Researcher: The target is universal stress protein: MKTILVPIDGSANSERALLKAKELADCLGSKIIVLNVISVRSTVSYYHFNARLAQDSMALDWPEIIKKTKADSQELLDKAKEMLGDSNVETVMLEEYGEEMARSIVNFANECGADLIVMGSNGLGSLSKRLYMGSVTTRVLHITDKPVLVIQ

The starting minibinder is: NKEIEELFEELKDNLEIFATLMPQLKQAAKEGKLESVETTSKIMKGIASDFLRKLSEILEKNQ

The two are predicted to dock like this:
Amino acid sequence: MKTILVPIDGSANSERALLKAKELADCLGSKIIVLNVISVRSTVSYYHFNARLAQDSMALDWPEIIKKTKADSQELLDKAKEMLGDSNVETVMLEEYGEEMARSIVNFANECGADLIVMGSNGLGSLSKRLYMGSVTTRVLHITDKPVLVIQ
Amino acid sequence: NKEIEELFEELKDNLEIFATLMPQLKQAAKEGKLESVETTSKIMKGIASDFLRKLSEILEKNQ
Repeated sequence: MKTILVPIDGSANSERALLKAKELADCLGSKIIVLNVISVRSTVSYYHFNARLAQDSMALDWPEIIKKTKADSQELLDKAKEMLGDSNVETVMLEEYGEEMARSIVNFANECGADLIVMGSNGLGSLSKRLYMGSVTTRVLHITDKPVLVIQ
Repeated sequence: NKEIEELFEELKDNLEIFATLMPQLKQAAKEGKLESVETTSKIMKGIASDFLRKLSEILEKNQ
């Protein structure tokens, strides 16, 4: 077990996954790669939809919106690195423009040679967890041939 | 087919988004702002690629 990939989105679920990956990596001497995927497609849809509701879409500055989104992602990755302390950690920001998020995660896992993907569930936290998982996590499980550890 | 109808409603939204992107791309190109040209172009390509992939998936399912 040399490399553990941890996709994060800033949710409590992704933070629990990150901390569990730290426990494993510290025991096994593994490197952690923390990944944040920026869904540019989702960002564009969000701003367009809200601008149409407000009838004020003419002022959107897409390059500036993307620049701010990247800055927020860098802050998220910086915090994740701080949370992991002395661990062997690399952070990666991936901009996704038309590919689905799950496919981007799996493609990157193959490129970086990850031995394990550690992901959060959809954050249910209740006793009624009948196969309720986040759509991205579920999709990753269907696409990848790499081991996946899902943290509930 | 409901899936095709929903996808073509998405196309209407995509065309509206292109209408907001085209003036920004044109202006960035005139000003030589290479980063802005690249970002805007990537957004337009991503929207188009996403639509075509979804359409192909629907057509394969309906064979």

Modeller: The structures and binding effects here are computed predictions, presumably sensible but not measured.

Researcher: Does Lys45Glu, in the binder's second helix, improve or worsen binding?

Modeller: Neither; it is predicted to be neutral. Neither side chain makes lasting contact with the target, which may be why reversing the charge matters little. The starting design remains the parent.

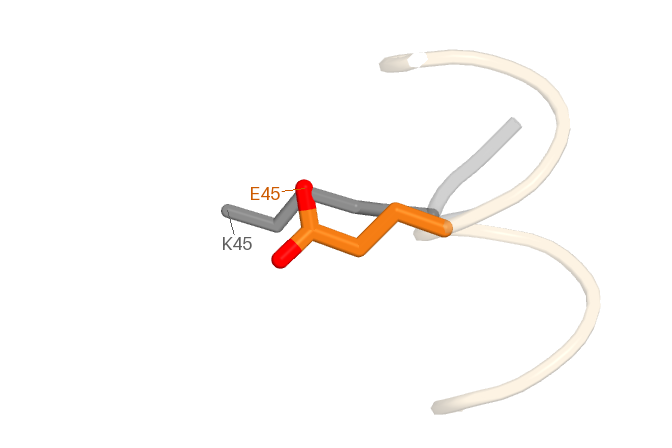
Lys45Glu, with the old side chain gray and the new one orange; target residues, blue in close-ups, are too distant to appear here. Dashes in these pictures mark polar contacts in a single prediction; the text follows the consensus of the predictions, so the two can differ.

Researcher: Does Thr20Glu, in the first helix, reduce affinity?

Modeller: Yes, predicted affinity falls. Threonine hydrogen-bonds to target Trp62. Glutamate instead bonds to the backbone of target Leu60 and lies against Leu60 and Trp62, hydrophobic neighbours that probably suit a charge poorly.

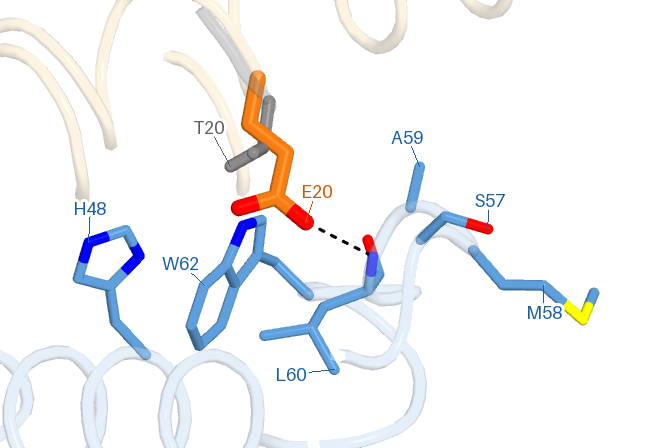
Thr20Glu, with target residues including His48, Leu60 and Trp62.

Researcher: What is the impact of Leu21Ser on binding strength?

Modeller: Predicted binding strength decreases. This first-helix leucine rests against target Trp62, and a small, polar serine probably cannot replace that hydrophobic contact. The variant cannot be placed reliably, so its contacts are unknown.

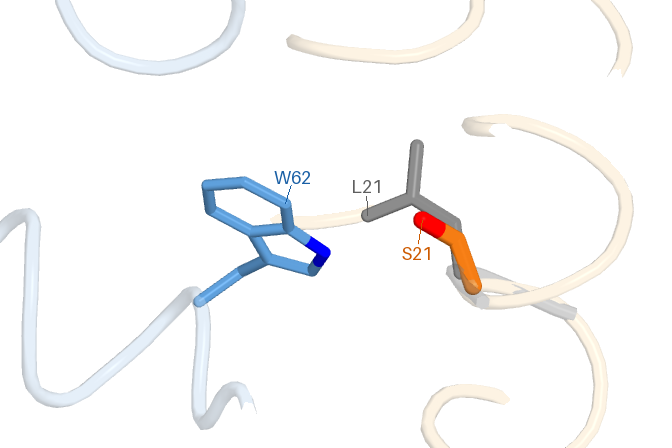
Leu21Ser laid onto the parent's pose, beside target Trp62.

Researcher: What affinity change is expected for Thr39Leu?

Modeller: None to speak of. This second-helix threonine touches target Ile66, and leucine also reaches Pro63 and Tyr97. Binder Arg53 gains a hydrogen bond to the target's Gly98 backbone, but binder Ile43 and Ile47 lose target Val44 and Arg41, respectively. Gains and losses may cancel.

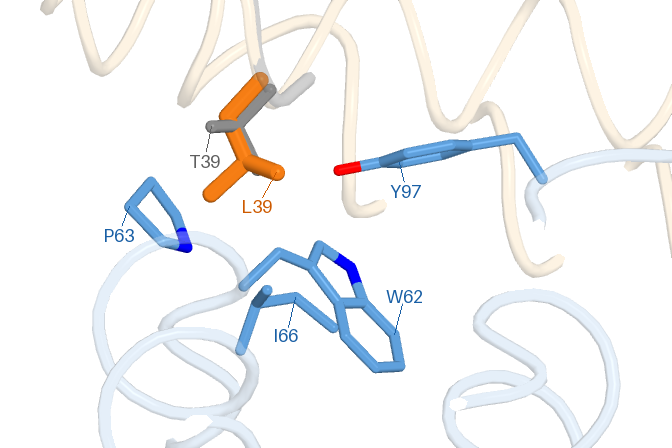
Thr39Leu with target Trp62, Pro63, Ile66 and Tyr97.

Researcher: Can you tell me whether Asn14Asp improves or worsens binding?

Modeller: It improves predicted binding. On the first helix, asparagine's hydrogen bond to target Arg41 becomes a salt bridge. Aspartate is nearly the same shape, so it likely adds charge attraction without needing more room. This variant becomes the parent.

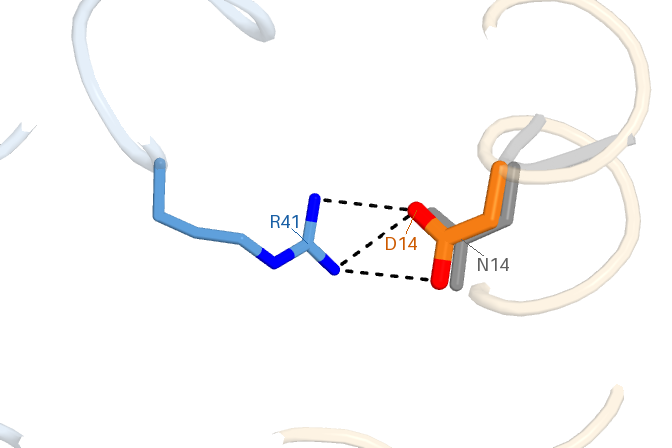
Asn14Asp beside target Arg41.

Researcher: Does Ile17Val reduce the binder's affinity?

Modeller: Yes, it is predicted to. This first-helix isoleucine sits against target Val44 and His48, which the shorter valine only grazes. The binder shifts and, despite new contacts elsewhere, loses the bonds from its Glu10, Glu16 and Thr20 to target Arg41, His48 and Trp62, respectively.

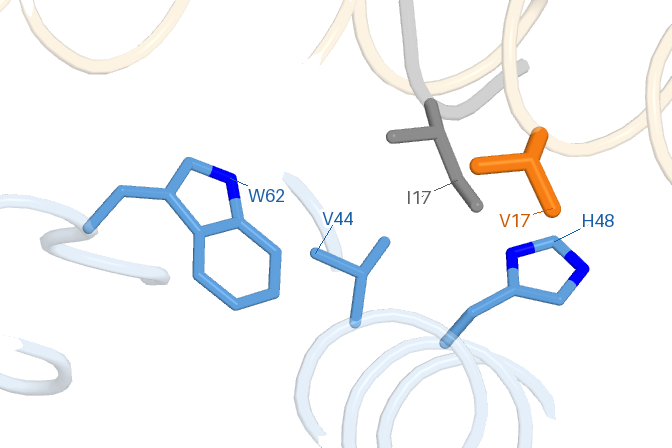
Ile17Val with target Val44, His48 and Trp62.

Researcher: How does Lys42Tyr affect binding strength?

Modeller: Predicted strength drops sharply. Both side chains lean on target Tyr97 from the second helix, but neighbouring binder Ile43 loses that tyrosine and gains target Trp62. The rigid ring may displace Ile43, though the contacts hardly explain so large a drop.

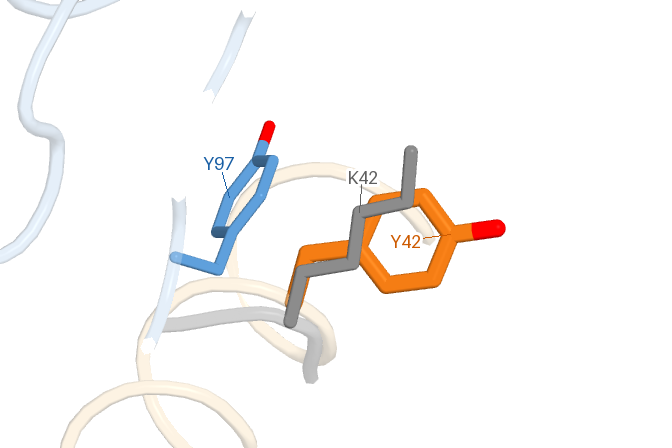
Lys42Tyr beside target Tyr97.

Researcher: What is the expected affinity change for Ile17Gln?

Modeller: A decrease is expected. Glutamine keeps contact with target Val44 and hydrogen-bonds to Ser45, but gives up His48. The pose shifts, and binder Glu10 and Glu16 lose their salt bridges to target Arg41 and Arg52. The new bonding apparently cannot compensate.

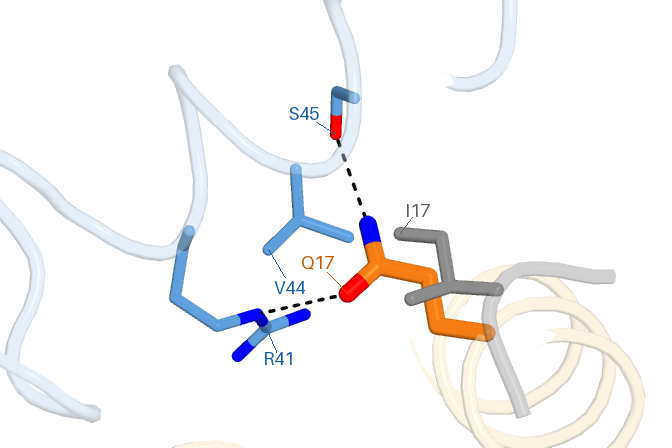
Ile17Gln with target Arg41, Val44 and Ser45, the parent laid onto the new pose.

Researcher: Does Asn1Met improve or worsen binding?

Modeller: It worsens modelled binding. Neither residue, at the binder's amino terminus, holds on to the target. The pose nevertheless moves, separating binder Glu10 from target Arg41 and binder Ile17 from target Val44. Local contacts do not explain why.

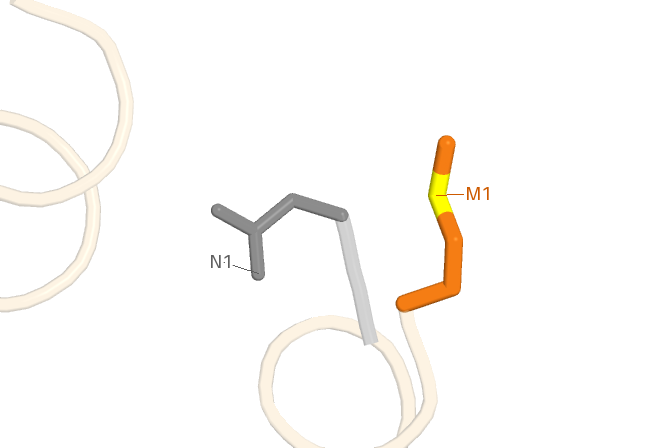
Asn1Met, the parent laid onto the new pose, with no target residue nearby.

Researcher: Does Ser56Glu lower affinity?

Modeller: Yes, computed affinity is lower. This second-helix position has no stable target contact before or after. Binder Thr39 and Ile43 gain contact with target Trp62, while the first helix loses hydrogen bonds to target His48, Leu60 and Trp62, so the effect seems indirect.

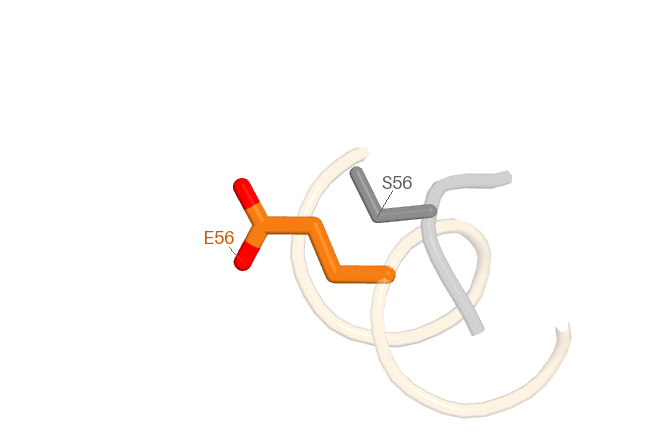
Ser56Glu, with no target residue close enough to show.

Researcher: Identify the impact of Asp50Glu on binding strength.

Modeller: It decreases in the prediction. Aspartate forms a salt bridge from the second helix to target Arg41. Glutamate, one carbon longer, lies against target Gly98 and Glu99 instead, and the binder shifts. The charge is unchanged, so reach probably matters here.

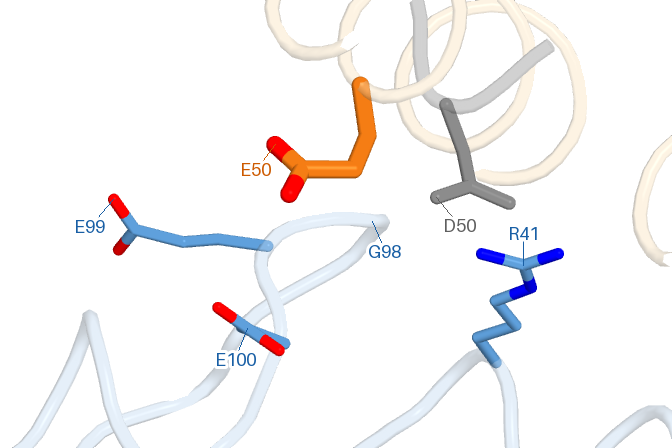
Asp50Glu with target Arg41, Gly98, Glu99 and Glu100.

Researcher: What affinity change is expected for Ile47Phe?

Modeller: A large predicted increase. This second-helix isoleucine touches target Arg41, whereas phenylalanine spans Arg41 and Val44, plausibly covering more nonpolar surface. The binder resettles, bringing its Asp13 and Glu16 against target Phe49 and moving its Ile17 from target Val44 to Ser45. The gain comes even though binder Glu10 and Asp14 lose their salt bridges to target Arg41. This variant is the new parent.

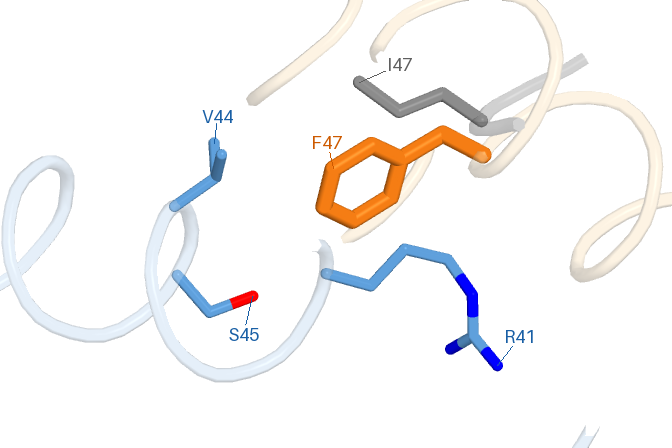
Ile47Phe with target Arg41, Val44 and Ser45.

Researcher: Is binding better or worse with Ser49Gly?

Modeller: Worse, as modelled. Neither residue engages the target steadily, and a new contact between binder Glu16 and target Arg52 does not explain the loss. Flexible glycine may destabilize the second helix.

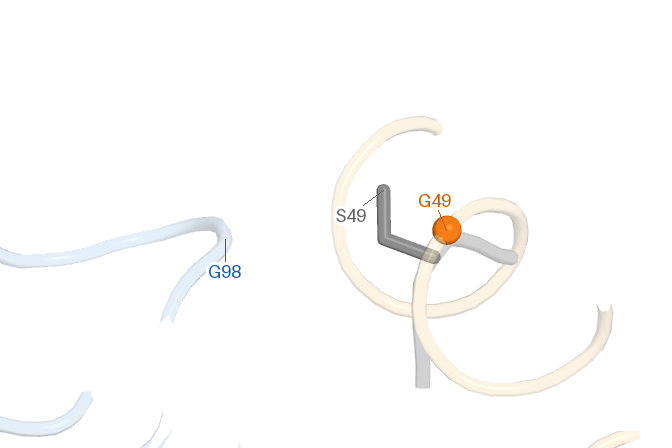
Ser49Gly near target Gly98.

Researcher: Does Gln24Glu reduce affinity?

Modeller: Yes, predicted affinity falls steeply. Both side chains hydrogen-bond from the first helix to target Trp62, while binder Glu16 loses contact with target Phe49. That seems too little to account for it; perhaps a charge is costlier than a neutral amide to shield from water here.

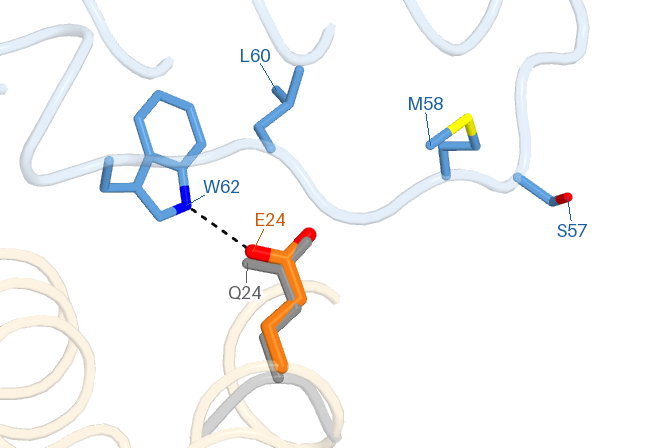
Gln24Glu with target Ser57, Met58, Leu60 and Trp62.

Researcher: What does Ile43Val do to binding strength?

Modeller: Computed strength decreases greatly. This second-helix isoleucine nestles among target Val40, Val44, Trp62 and Tyr97. Removing a methyl group may leave that hydrophobic patch underfilled, but the variant's placement is too uncertain to confirm this.

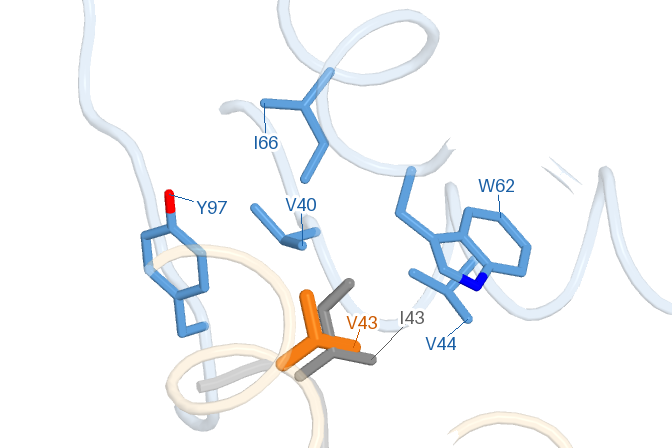
Ile43Val with target Val40, Val44, Trp62, Ile66 and Tyr97.

Researcher: What change is expected from Thr39Leu on the present parent?

Modeller: A decrease in predicted affinity. Threonine now touches target Trp62 and Pro63. Leucine adds target Ile66 and Tyr97, but binder Glu35 loses Pro63. The same swap is neutral on the starting design, so its effect seems to depend on the pose, and extra contacts need not help.

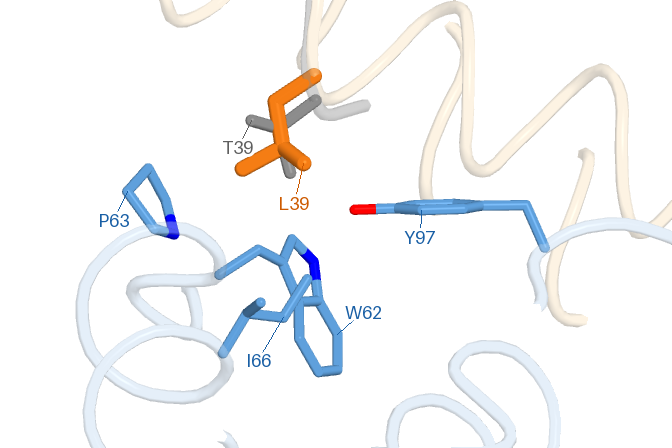
Thr39Leu among target Trp62, Pro63, Ile66 and Tyr97.

Researcher: Does Leu11Asn improve or worsen binding?

Modeller: It is predicted to improve it. Neither residue has a lasting target contact, but binder Asp14 regains its salt bridge to target Arg41, and binder Ser36 meets target Pro63. This first-helix swap may subtly adjust how the helices sit. It is carried into the parent.

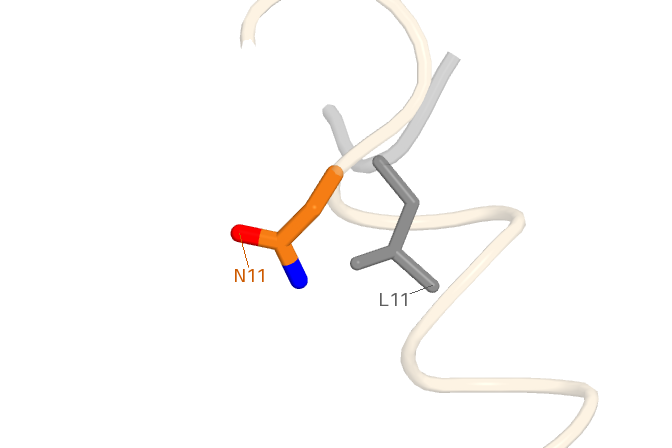
Leu11Asn, with no target residue near enough to draw.

Researcher: Does Thr39Met reduce affinity?

Modeller: No, predicted affinity stays about the same. Methionine keeps threonine's contacts with target Trp62 and Pro63 and adds Ile66. As with leucine, more hydrophobic bulk brings no evident benefit, and the parent keeps threonine.

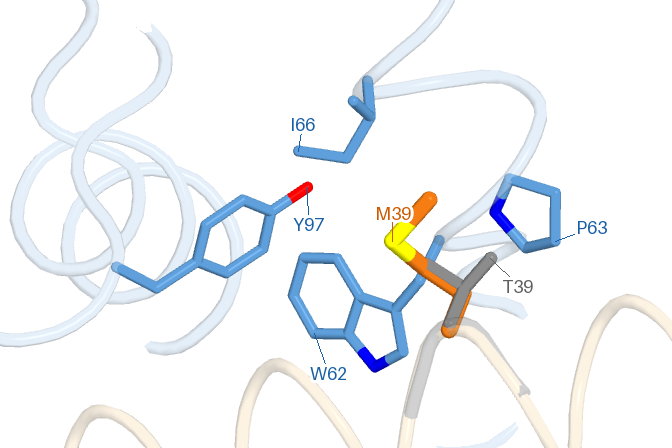
Thr39Met with target Trp62, Pro63, Ile66 and Tyr97.

Researcher: What is the impact of Ile17Val on this parent?

Modeller: Predicted binding strength is essentially unaffected. Isoleucine now touches target Ser45, His48 and Phe49, and valine loses only Ser45. Unlike in the earlier pose, the shorter side chain still sits against the target's rings, which may explain why it is now tolerated. Isoleucine stays.

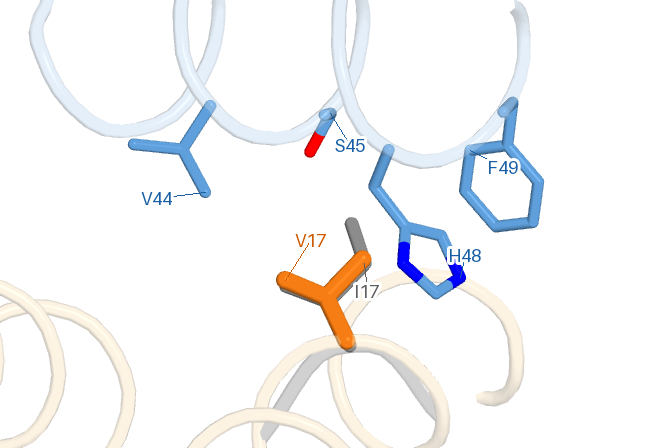
Ile17Val with target Val44, Ser45, His48 and Phe49.

Researcher: Which design comes out best overall?

Modeller: The one carrying Leu11Asn, Asn14Asp and Ile47Phe, which has a confidently modelled interface and is predicted to bind far better than the start: NKEIEELFEENKDDLEIFATLMPQLKQAAKEGKLESVETTSKIMKGFASDFLRKLSEILEKNQ

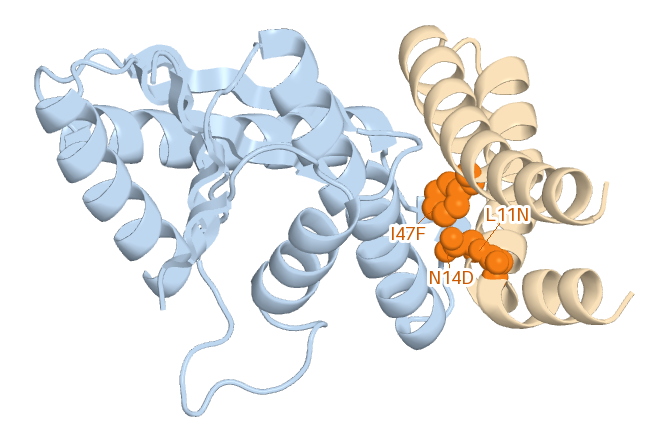
The final complex, with the target pale blue, the binder pale orange and the side chains from Leu11Asn, Asn14Asp and Ile47Phe as orange spheres.

Researcher: What does this target want from a binder?

Modeller: The predictions favor a well-filled hydrophobic centre: binder Phe47 against target Arg41 and Val44, binder Ile43 among target Val44, Trp62 and Tyr97, and binder Leu21 on target Trp62. At binder position 17, isoleucine suits both poses, and valine only the later one.

Around that centre, they favor short acidic side chains at binder positions 14 and 50 to pair with target Arg41, and the uncharged, polar Thr20 and Gln24 facing target His48 and Trp62. Binder Asn11 appears to help indirectly, while enlarging Thr39 gains nothing.

They argue against glutamate at binder positions 20, 24 and 50, glutamine at 17, tyrosine in place of Lys42, and smaller side chains at 21 and 43. Even swaps without steady target contact, as at binder positions 1, 49 and 56, can weaken predicted binding.